Side-chain swaps in an antibody against a DUF2442 domain-containing protein

Target, a DUF2442 domain-containing protein from the Terrabacteria group: MERHQLFRVTKFKVVDDYTLRIRFDDGSEQTIDFLPVLYGPVFGPLRDKKLFAQVQLIAYAGCLEWPNGADFDPETLRNWPLYKDAIIANRQMFLEPVI

Starting antibody Fv, with heavy and light chains each numbered sequentially: VH: EVKLVESGGGLVKLGGSLKLSCAASGFTFSRRVMSWVRQTPEKRLELVAAINSDGSYTYYPDTVKGLFTISRDNAKNTLYLQMSRLKSEDTALYYCTRVEISLGTRQGMSYWGQGTSVTVSS VL: DIVLTQSTSSLSASLGDRVTITCRASQDINKYLSWYQQRPDGTVKLLIYYASRLESGVPSRFSGSGSGTDYSLTITNLEQEDIATYFCQQMDWNLRATFGGGTKLEIK

Folding the sequences together gives this model.
Amino acid sequence: MERHQLFRVTKFKVVDDYTLRIRFDDGSEQTIDFLPVLYGPVFGPLRDKKLFAQVQLIAYAGCLEWPNGADFDPETLRNWPLYKDAIIANRQMFLEPVI
Amino acid sequence: EVKLVESGGGLVKLGGSLKLSCAASGFTFSRRVMSWVRQTPEKRLELVAAINSDGSYTYYPDTVKGLFTISRDNAKNTLYLQMSRLKSEDTALYYCTRVEISLGTRQGMSYWGQGTSVTVSS
Amino acid sequence: DIVLTQSTSSLSASLGDRVTITCRASQDINKYLSWYQQRPDGTVKLLIYYASRLESGVPSRFSGSGSGTDYSLTITNLEQEDIATYFCQQMDWNLRATFGGGTKLEIK
């Protein structure tokens, strides 16, 4: 069975401009600064602080979603330290400047 | 239930134009990245256009840049592909797709329509 | 552009067999590789994302592996409904995507 463990977001709080404190169904918590990963045509618009602050918990799915449809895997958020550097590096390598 | 239904395909002459439509239902269309993928008679798959949720960003490969235009009407839950100056190599089955682009691991075309056939003839 | 090569275009196997379909990328794609099944009627279904993650509703006899430039899809205990063509695909954060040439699986 190649299924990864499923996590669900149960609650969150905005604690700074681009920073969320996030609680998961296993009782764990992550505090994540999202700014380093807000690039490209889907995630770049979230650099607008007003748009970022409109994040919602989609309770039936256990995920966070922004009004433009941007979302993050709950497992990626739960294990952020395992994924962060690769996401940042991969984003920067493939992103093209918007001109 | 997610549904994507393409329409507007048909027979068209070289140099002609055609506009494809994709009616979407079962999800919040205005929040999703969408794309058009074609399958050639040789059965190869090729992305021809992609568009972000509010339409502010579009992508086209060089093969169709300047010839095809992707657009969306979020009030009507409809995706469009305007094709111009059609060539024989544009003959294909054109699929509408919903694109997942979650930050982290989930990237892919999670839902595909049935396709609409475009045949370009002399 | 990132080129994806599926070196085997056609593959024949028996019911109950295990098969492996390969996909090679022209550069490191950091596991951002997905697999699709296209049935003979033309319906297309996402099977695997992020090289090894199973899409919801896909049978566990499908699995994916790989990293860097080399990826594979494995199907165990082949069933009749697995008659299909299998495509690998990569996508980046600028919404660019390319597909492999496909591997047609037939069951004898």

All structures and outcomes here come from computation, and none has been confirmed by experiment.

1. Is the heavy T105S/R106N mutant likely to gain or lose affinity? Prediction: it loses affinity, so the starting design remains the template, meaning the best design so far. In CDR-H3, T105 hydrogen-bonds to target D73 through both backbone and side chain, whereas serine merely rests against it. Asparagine also drops R106's faint touch on D73. The lost bonds are a plausible cause.

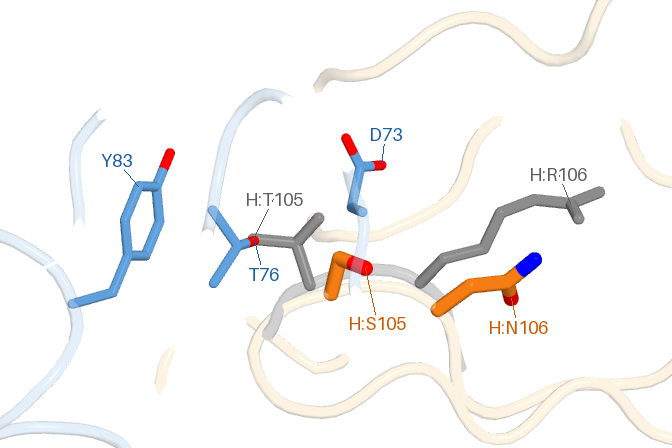
Heavy T105S/R106N near target D73, T76 and Y83, with old side chains gray, new ones orange and target residues blue. Throughout, dashed lines are the polar contacts of just the one model drawn; the description keeps to bonds found in a majority of the models.

2. Does heavy N52S/light Y32W damage predicted binding? Prediction: it does; binding suffers. Tryptophan lies more fully against target N90, but the shorter serine in CDR-H2 loses N52's hydrogen bond to the target P41 backbone. Heavy T105 also loses its backbone bond to target D73.

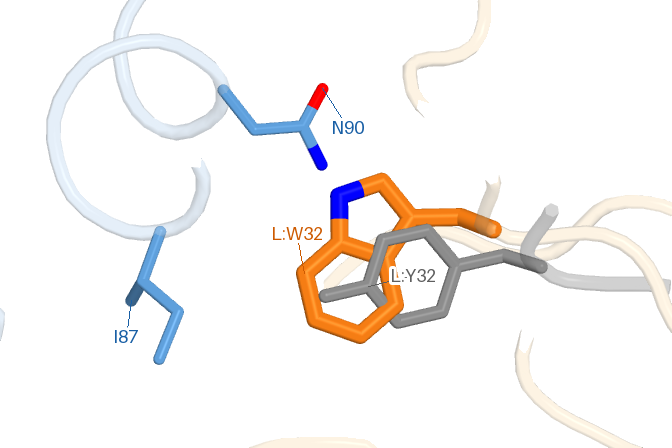
Light Y32W beside target I87 and N90.

3. What's the verdict on heavy R106D/light R53V? Prediction: strongly unfavourable, with no reliable model of the complex. In CDR-L2, R53 lies against target H4, forms a salt bridge with E75 and hydrogen-bonds to Y83. Valine can make neither polar link, and the new aspartate may repel target D73.

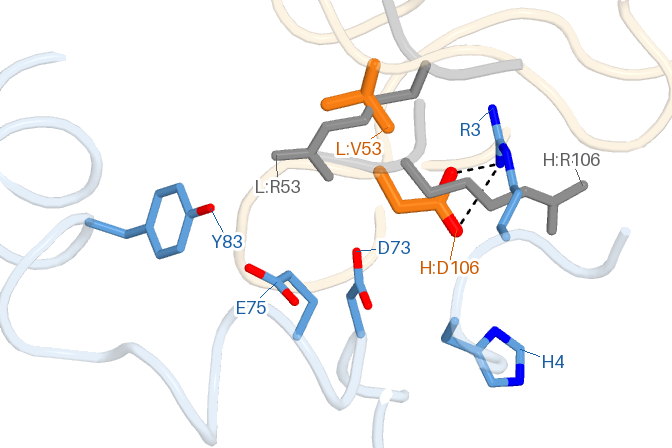
Light R53V and heavy R106D with target H4, D73, E75 and Y83.

4. Is heavy R31T predicted to improve on the template? Prediction: no, a step backward. This CDR-H1 arginine pairs with target E65 and covers P67 and G69. Threonine keeps only the G69 contact, suggesting that both reach and charge matter.

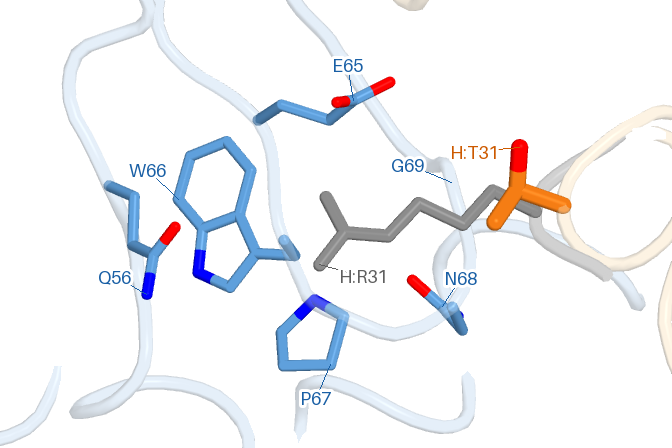
Heavy R31T near target E65, P67 and G69.

5. Is light N30Y/R53G likely to raise or lower affinity? Prediction: affinity falls. Tyrosine in CDR-L1 trades a hydrogen bond to target N90 for packing against N90 and M93. Glycine gives up all of R53's contacts, and heavy T105's backbone bond to target D73 disappears. Either swap could be responsible.

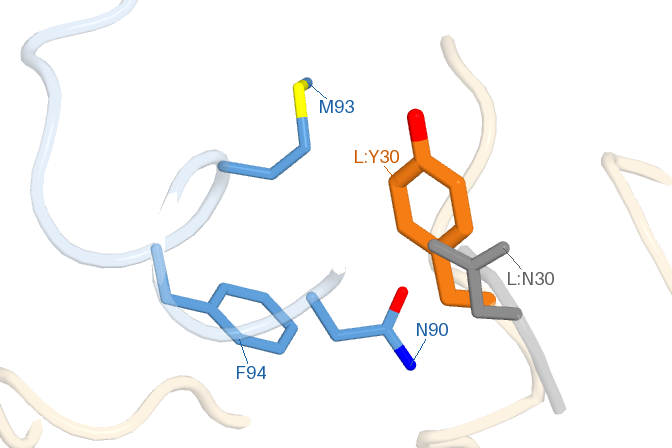
Light N30Y beside target N90, M93 and F94.

6. Does heavy R32L harm modelled binding? Prediction: it does, severely, and the antibody cannot be placed with confidence. R32 supplies a second salt bridge to target E65. Leucine offers that acid no partner, which probably explains the loss.

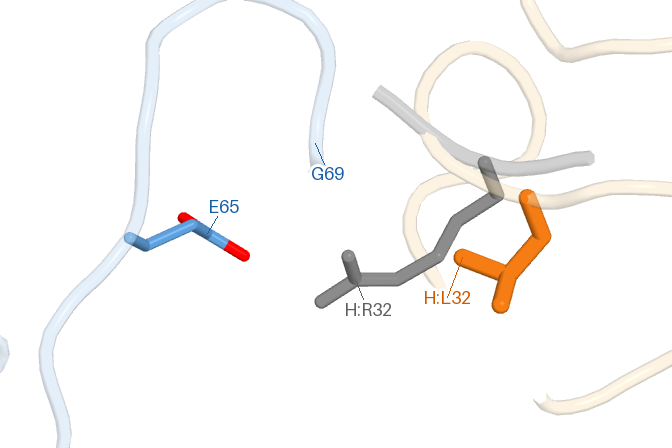
Heavy R32L near target E65 and G69.

7. What's the verdict on light L54K? Prediction: neutral, with binding about unchanged, so the template stays. Leucine makes no lasting contact, while lysine gains a salt bridge to target E2 and a backbone hydrogen bond to H4. Bonds to a possibly flexible chain end may be worth little.

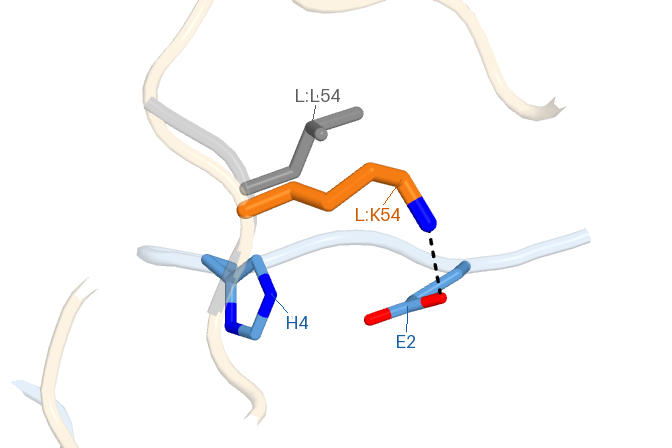
Light L54K with target E2 and H4.

8. Is light Y49K/N94S expected to beat the template? Prediction: no, it is worse. Lysine drops the framework tyrosine's marginal contact with target H4. In CDR-L3, N94 bonds to the target F94 backbone and lies against L95, whereas serine only grazes P41 and F94. Light W93 also leaves target F43, and heavy T105 loses its backbone bond to target D73.

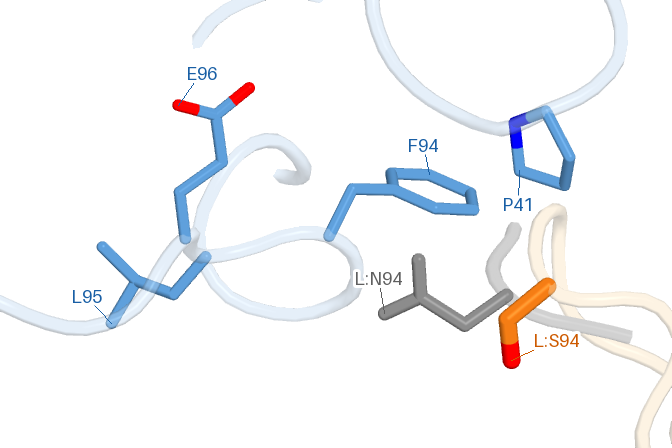
Light N94S among target P41, F94 and L95.

9. Is the heavy R106K/Q107R mutant likely to gain or lose affinity? Prediction: it loses affinity. Lysine gives up R106's faint contact with target D73, and the new arginine only brushes N90. Although light R53 gains a salt bridge to target D73, heavy T105's backbone bond there goes again, hinting that the loop has shifted.

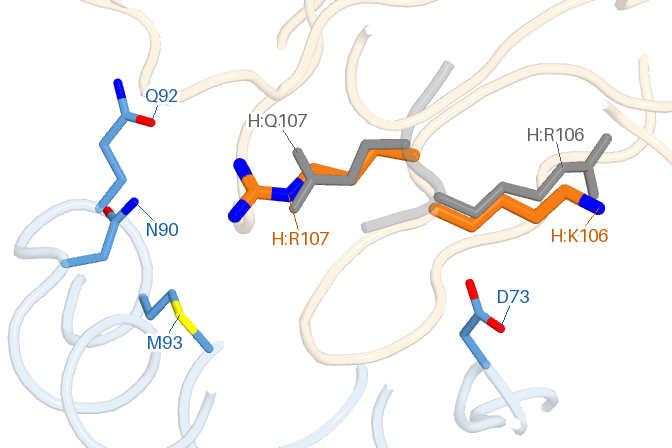
Heavy R106K/Q107R near target D73 and N90.

10. Does heavy N52I/I101L damage predicted binding? Prediction: it doesn't; binding improves, and this mutant becomes the template. Isoleucine replaces a hydrogen bond to the target P41 backbone with packing against the proline. In CDR-H3, leucine meets target V42 as isoleucine did. Nonpolar side chains may suit this nonpolar loop, but neither swap can be credited alone.

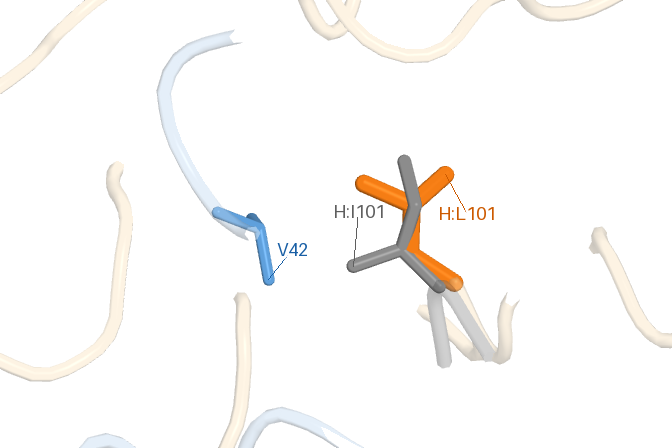
Heavy I101L beside target V42.

11. What's the verdict on light R53Q? Prediction: unfavourable, with weaker binding. Glutamine loses the target H4 and E75 contacts and scarcely reaches Y83. Even a polar replacement falls short, so arginine's length and charge both appear useful.

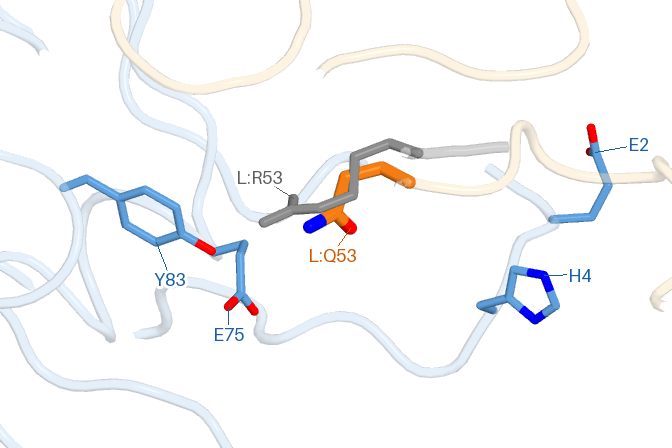
Light R53Q with target H4, E75 and Y83.

12. Is heavy S102H predicted to improve on the template? Prediction: no, a large step backward. Serine hydrogen-bonds to target D71, while histidine only presses against it. The ring probably crowds a spot suited to a small hydroxyl.

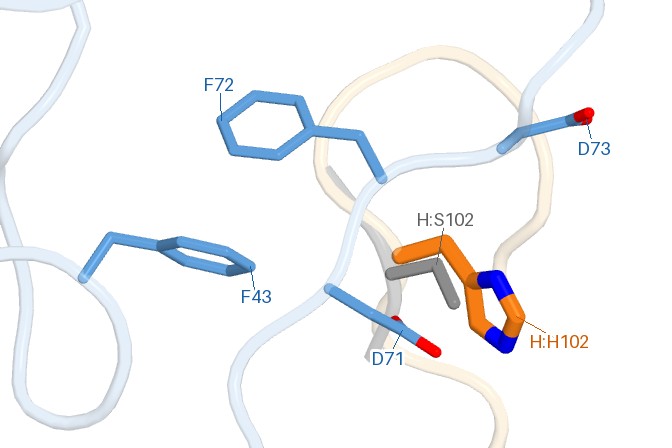
Heavy S102H among target F43, D71, F72 and D73.

13. Is heavy I52N/S110D likely to raise or lower affinity? Prediction: affinity falls sharply, with no dependable placement on the target. I52 lies against target P41, while S110 in CDR-H3 has no lasting contact. The starting design tolerates N52, so suspicion falls on the added negative charge, though that swap is not tested alone.

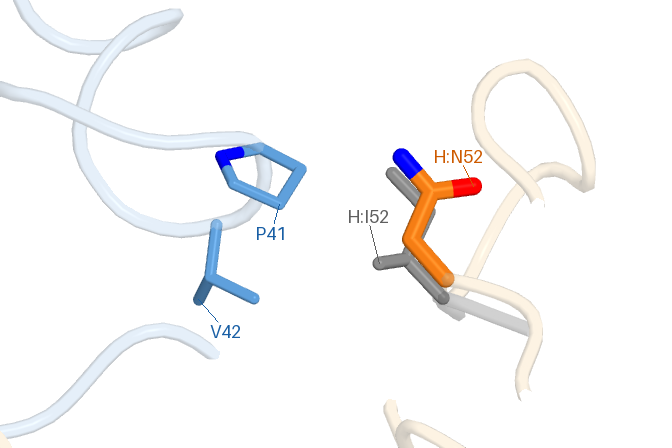
Heavy I52N beside target P41 and V42.

14. Does light Y49V harm modelled binding? Prediction: it doesn't; binding is stable, and the template stays. The slight contact with target H4 goes, and light Y50 settles against target Y83. Light R53 exchanges its bonds to target E75 and Y83 for a salt bridge to D73, so either acid may serve as its partner.

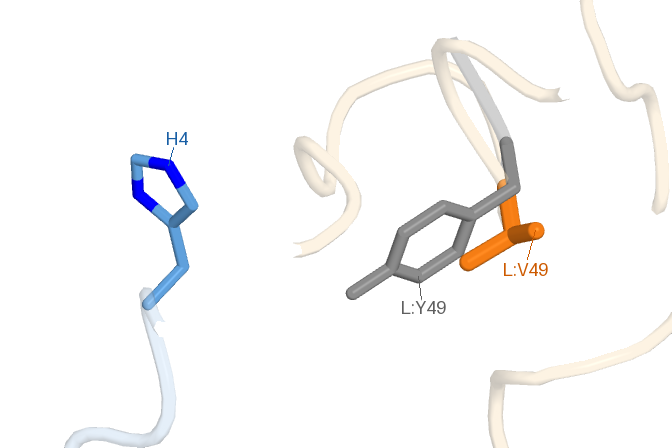
Light Y49V near target H4.

15. What's the verdict on heavy Y57L? Prediction: strongly unfavourable, with much weaker binding. Both side chains meet target P41 from CDR-H2, so the contacts alone do not explain the drop. Aromatic rings often stack well on proline, which leucine may fail to match.

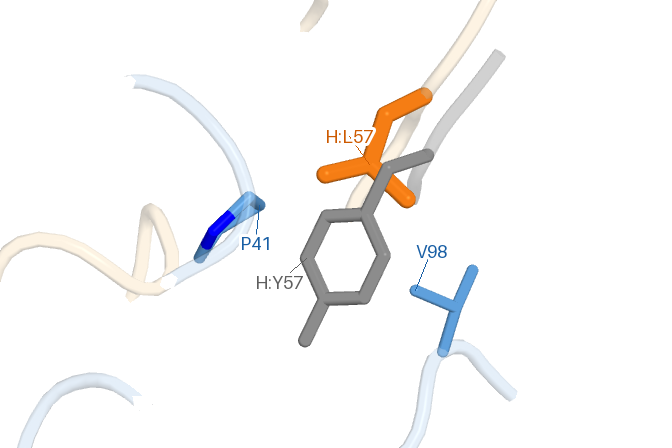
Heavy Y57L with target P41 and V98.

16. Is heavy L103R expected to beat the template? Prediction: yes, an improvement, and it becomes the new template. Leucine in CDR-H3 nestles among target V37, F43, F72 and I87. Arginine keeps the last three contacts, lies along Y39, and hydrogen-bonds to the Y39 side chain and the V37 and Y39 backbones. Its own backbone now pairs with target D73 as well as D71. The long stem appears to preserve the packing while the tip finds polar partners.

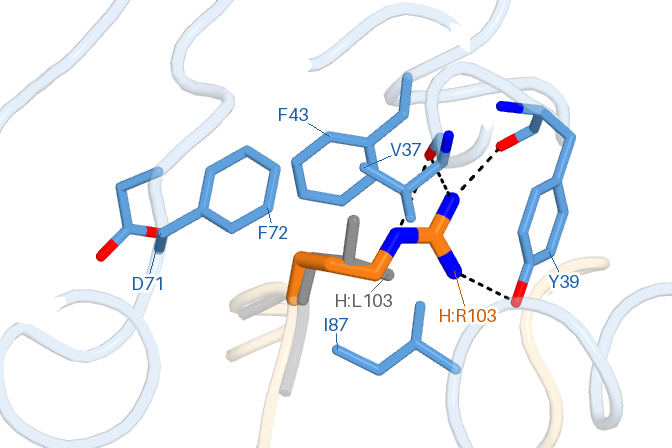
Heavy L103R among target V37, Y39, F43, F72 and I87.

17. Is the heavy R32Y/light I29F mutant likely to gain or lose affinity? Prediction: it loses a great deal. Phenylalanine in CDR-L1 makes fuller contact with target M93, but tyrosine forfeits the salt bridge to target E65, and heavy R31 slips off target P67. Given the heavy R32L result, the missing arginine is the likelier cause.

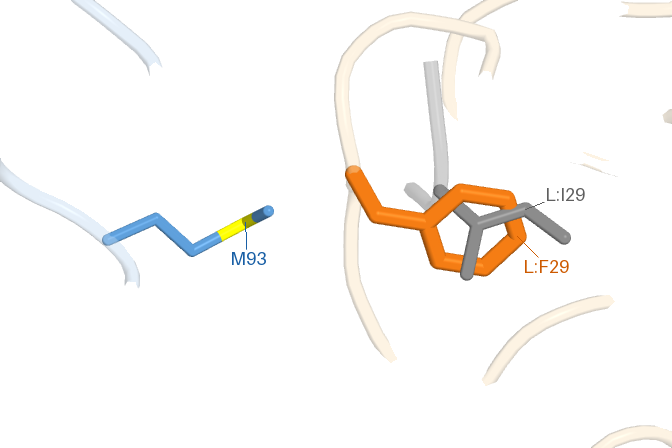
Light I29F beside target M93.

18. Does light Y32D damage predicted binding? Prediction: it does; binding suffers. Tyrosine only skims target N90, and aspartate makes no lasting contact. So small a change explains little, though lost bulk or added negative charge could matter.

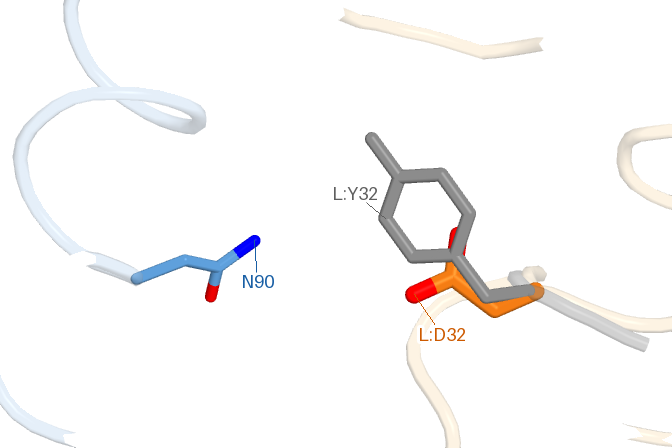
Light Y32D near target N90.

The best design is mutant 16, which carries heavy N52I/I101L/L103R. It is predicted to bind far better than the starting design, and its interface is modelled with moderate confidence.

Final sequence: VH: EVKLVESGGGLVKLGGSLKLSCAASGFTFSRRVMSWVRQTPEKRLELVAAIISDGSYTYYPDTVKGLFTISRDNAKNTLYLQMSRLKSEDTALYYCTRVELSRGTRQGMSYWGQGTSVTVSS VL: DIVLTQSTSSLSASLGDRVTITCRASQDINKYLSWYQQRPDGTVKLLIYYASRLESGVPSRFSGSGSGTDYSLTITNLEQEDIATYFCQQMDWNLRATFGGGTKLEIK

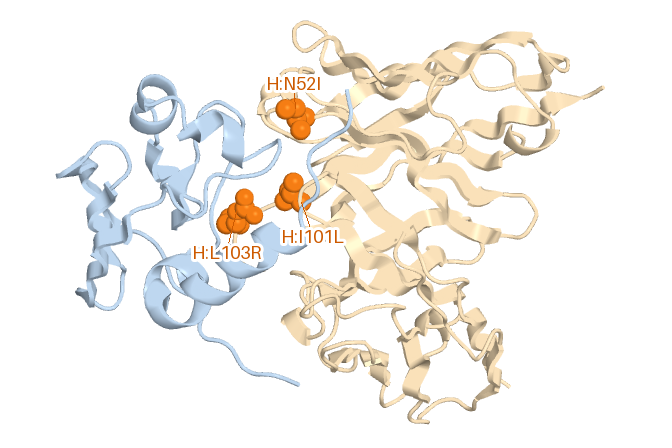
The final complex, with the target pale blue, the antibody pale orange and the side chains that differ from the start as orange spheres.

Against this target, the predictions favor arginines facing acidic residues: heavy R31 and R32 at target E65, and light R53 near target E75 or D73. In CDR-H3 they favor a small hydrogen-bonding serine at heavy 102 for target D71, and keeping heavy T105 bonded to target D73. At heavy 103, arginine is preferred to leucine, combining packing on target F43, F72 and I87 with hydrogen bonds to V37 and Y39. Target P41 and V42 appear to suit aromatic heavy Y57 together with the nonpolar pair of heavy I52 and L101.

The predictions argue against removing those arginines, especially heavy R32, enlarging heavy 102 or taking the ring from heavy 57. Every mutant that introduces an aspartate is also predicted to bind more weakly, though only light Y32D tests this alone. An extra salt bridge from light 54 to the target's N-terminus brings no expected gain.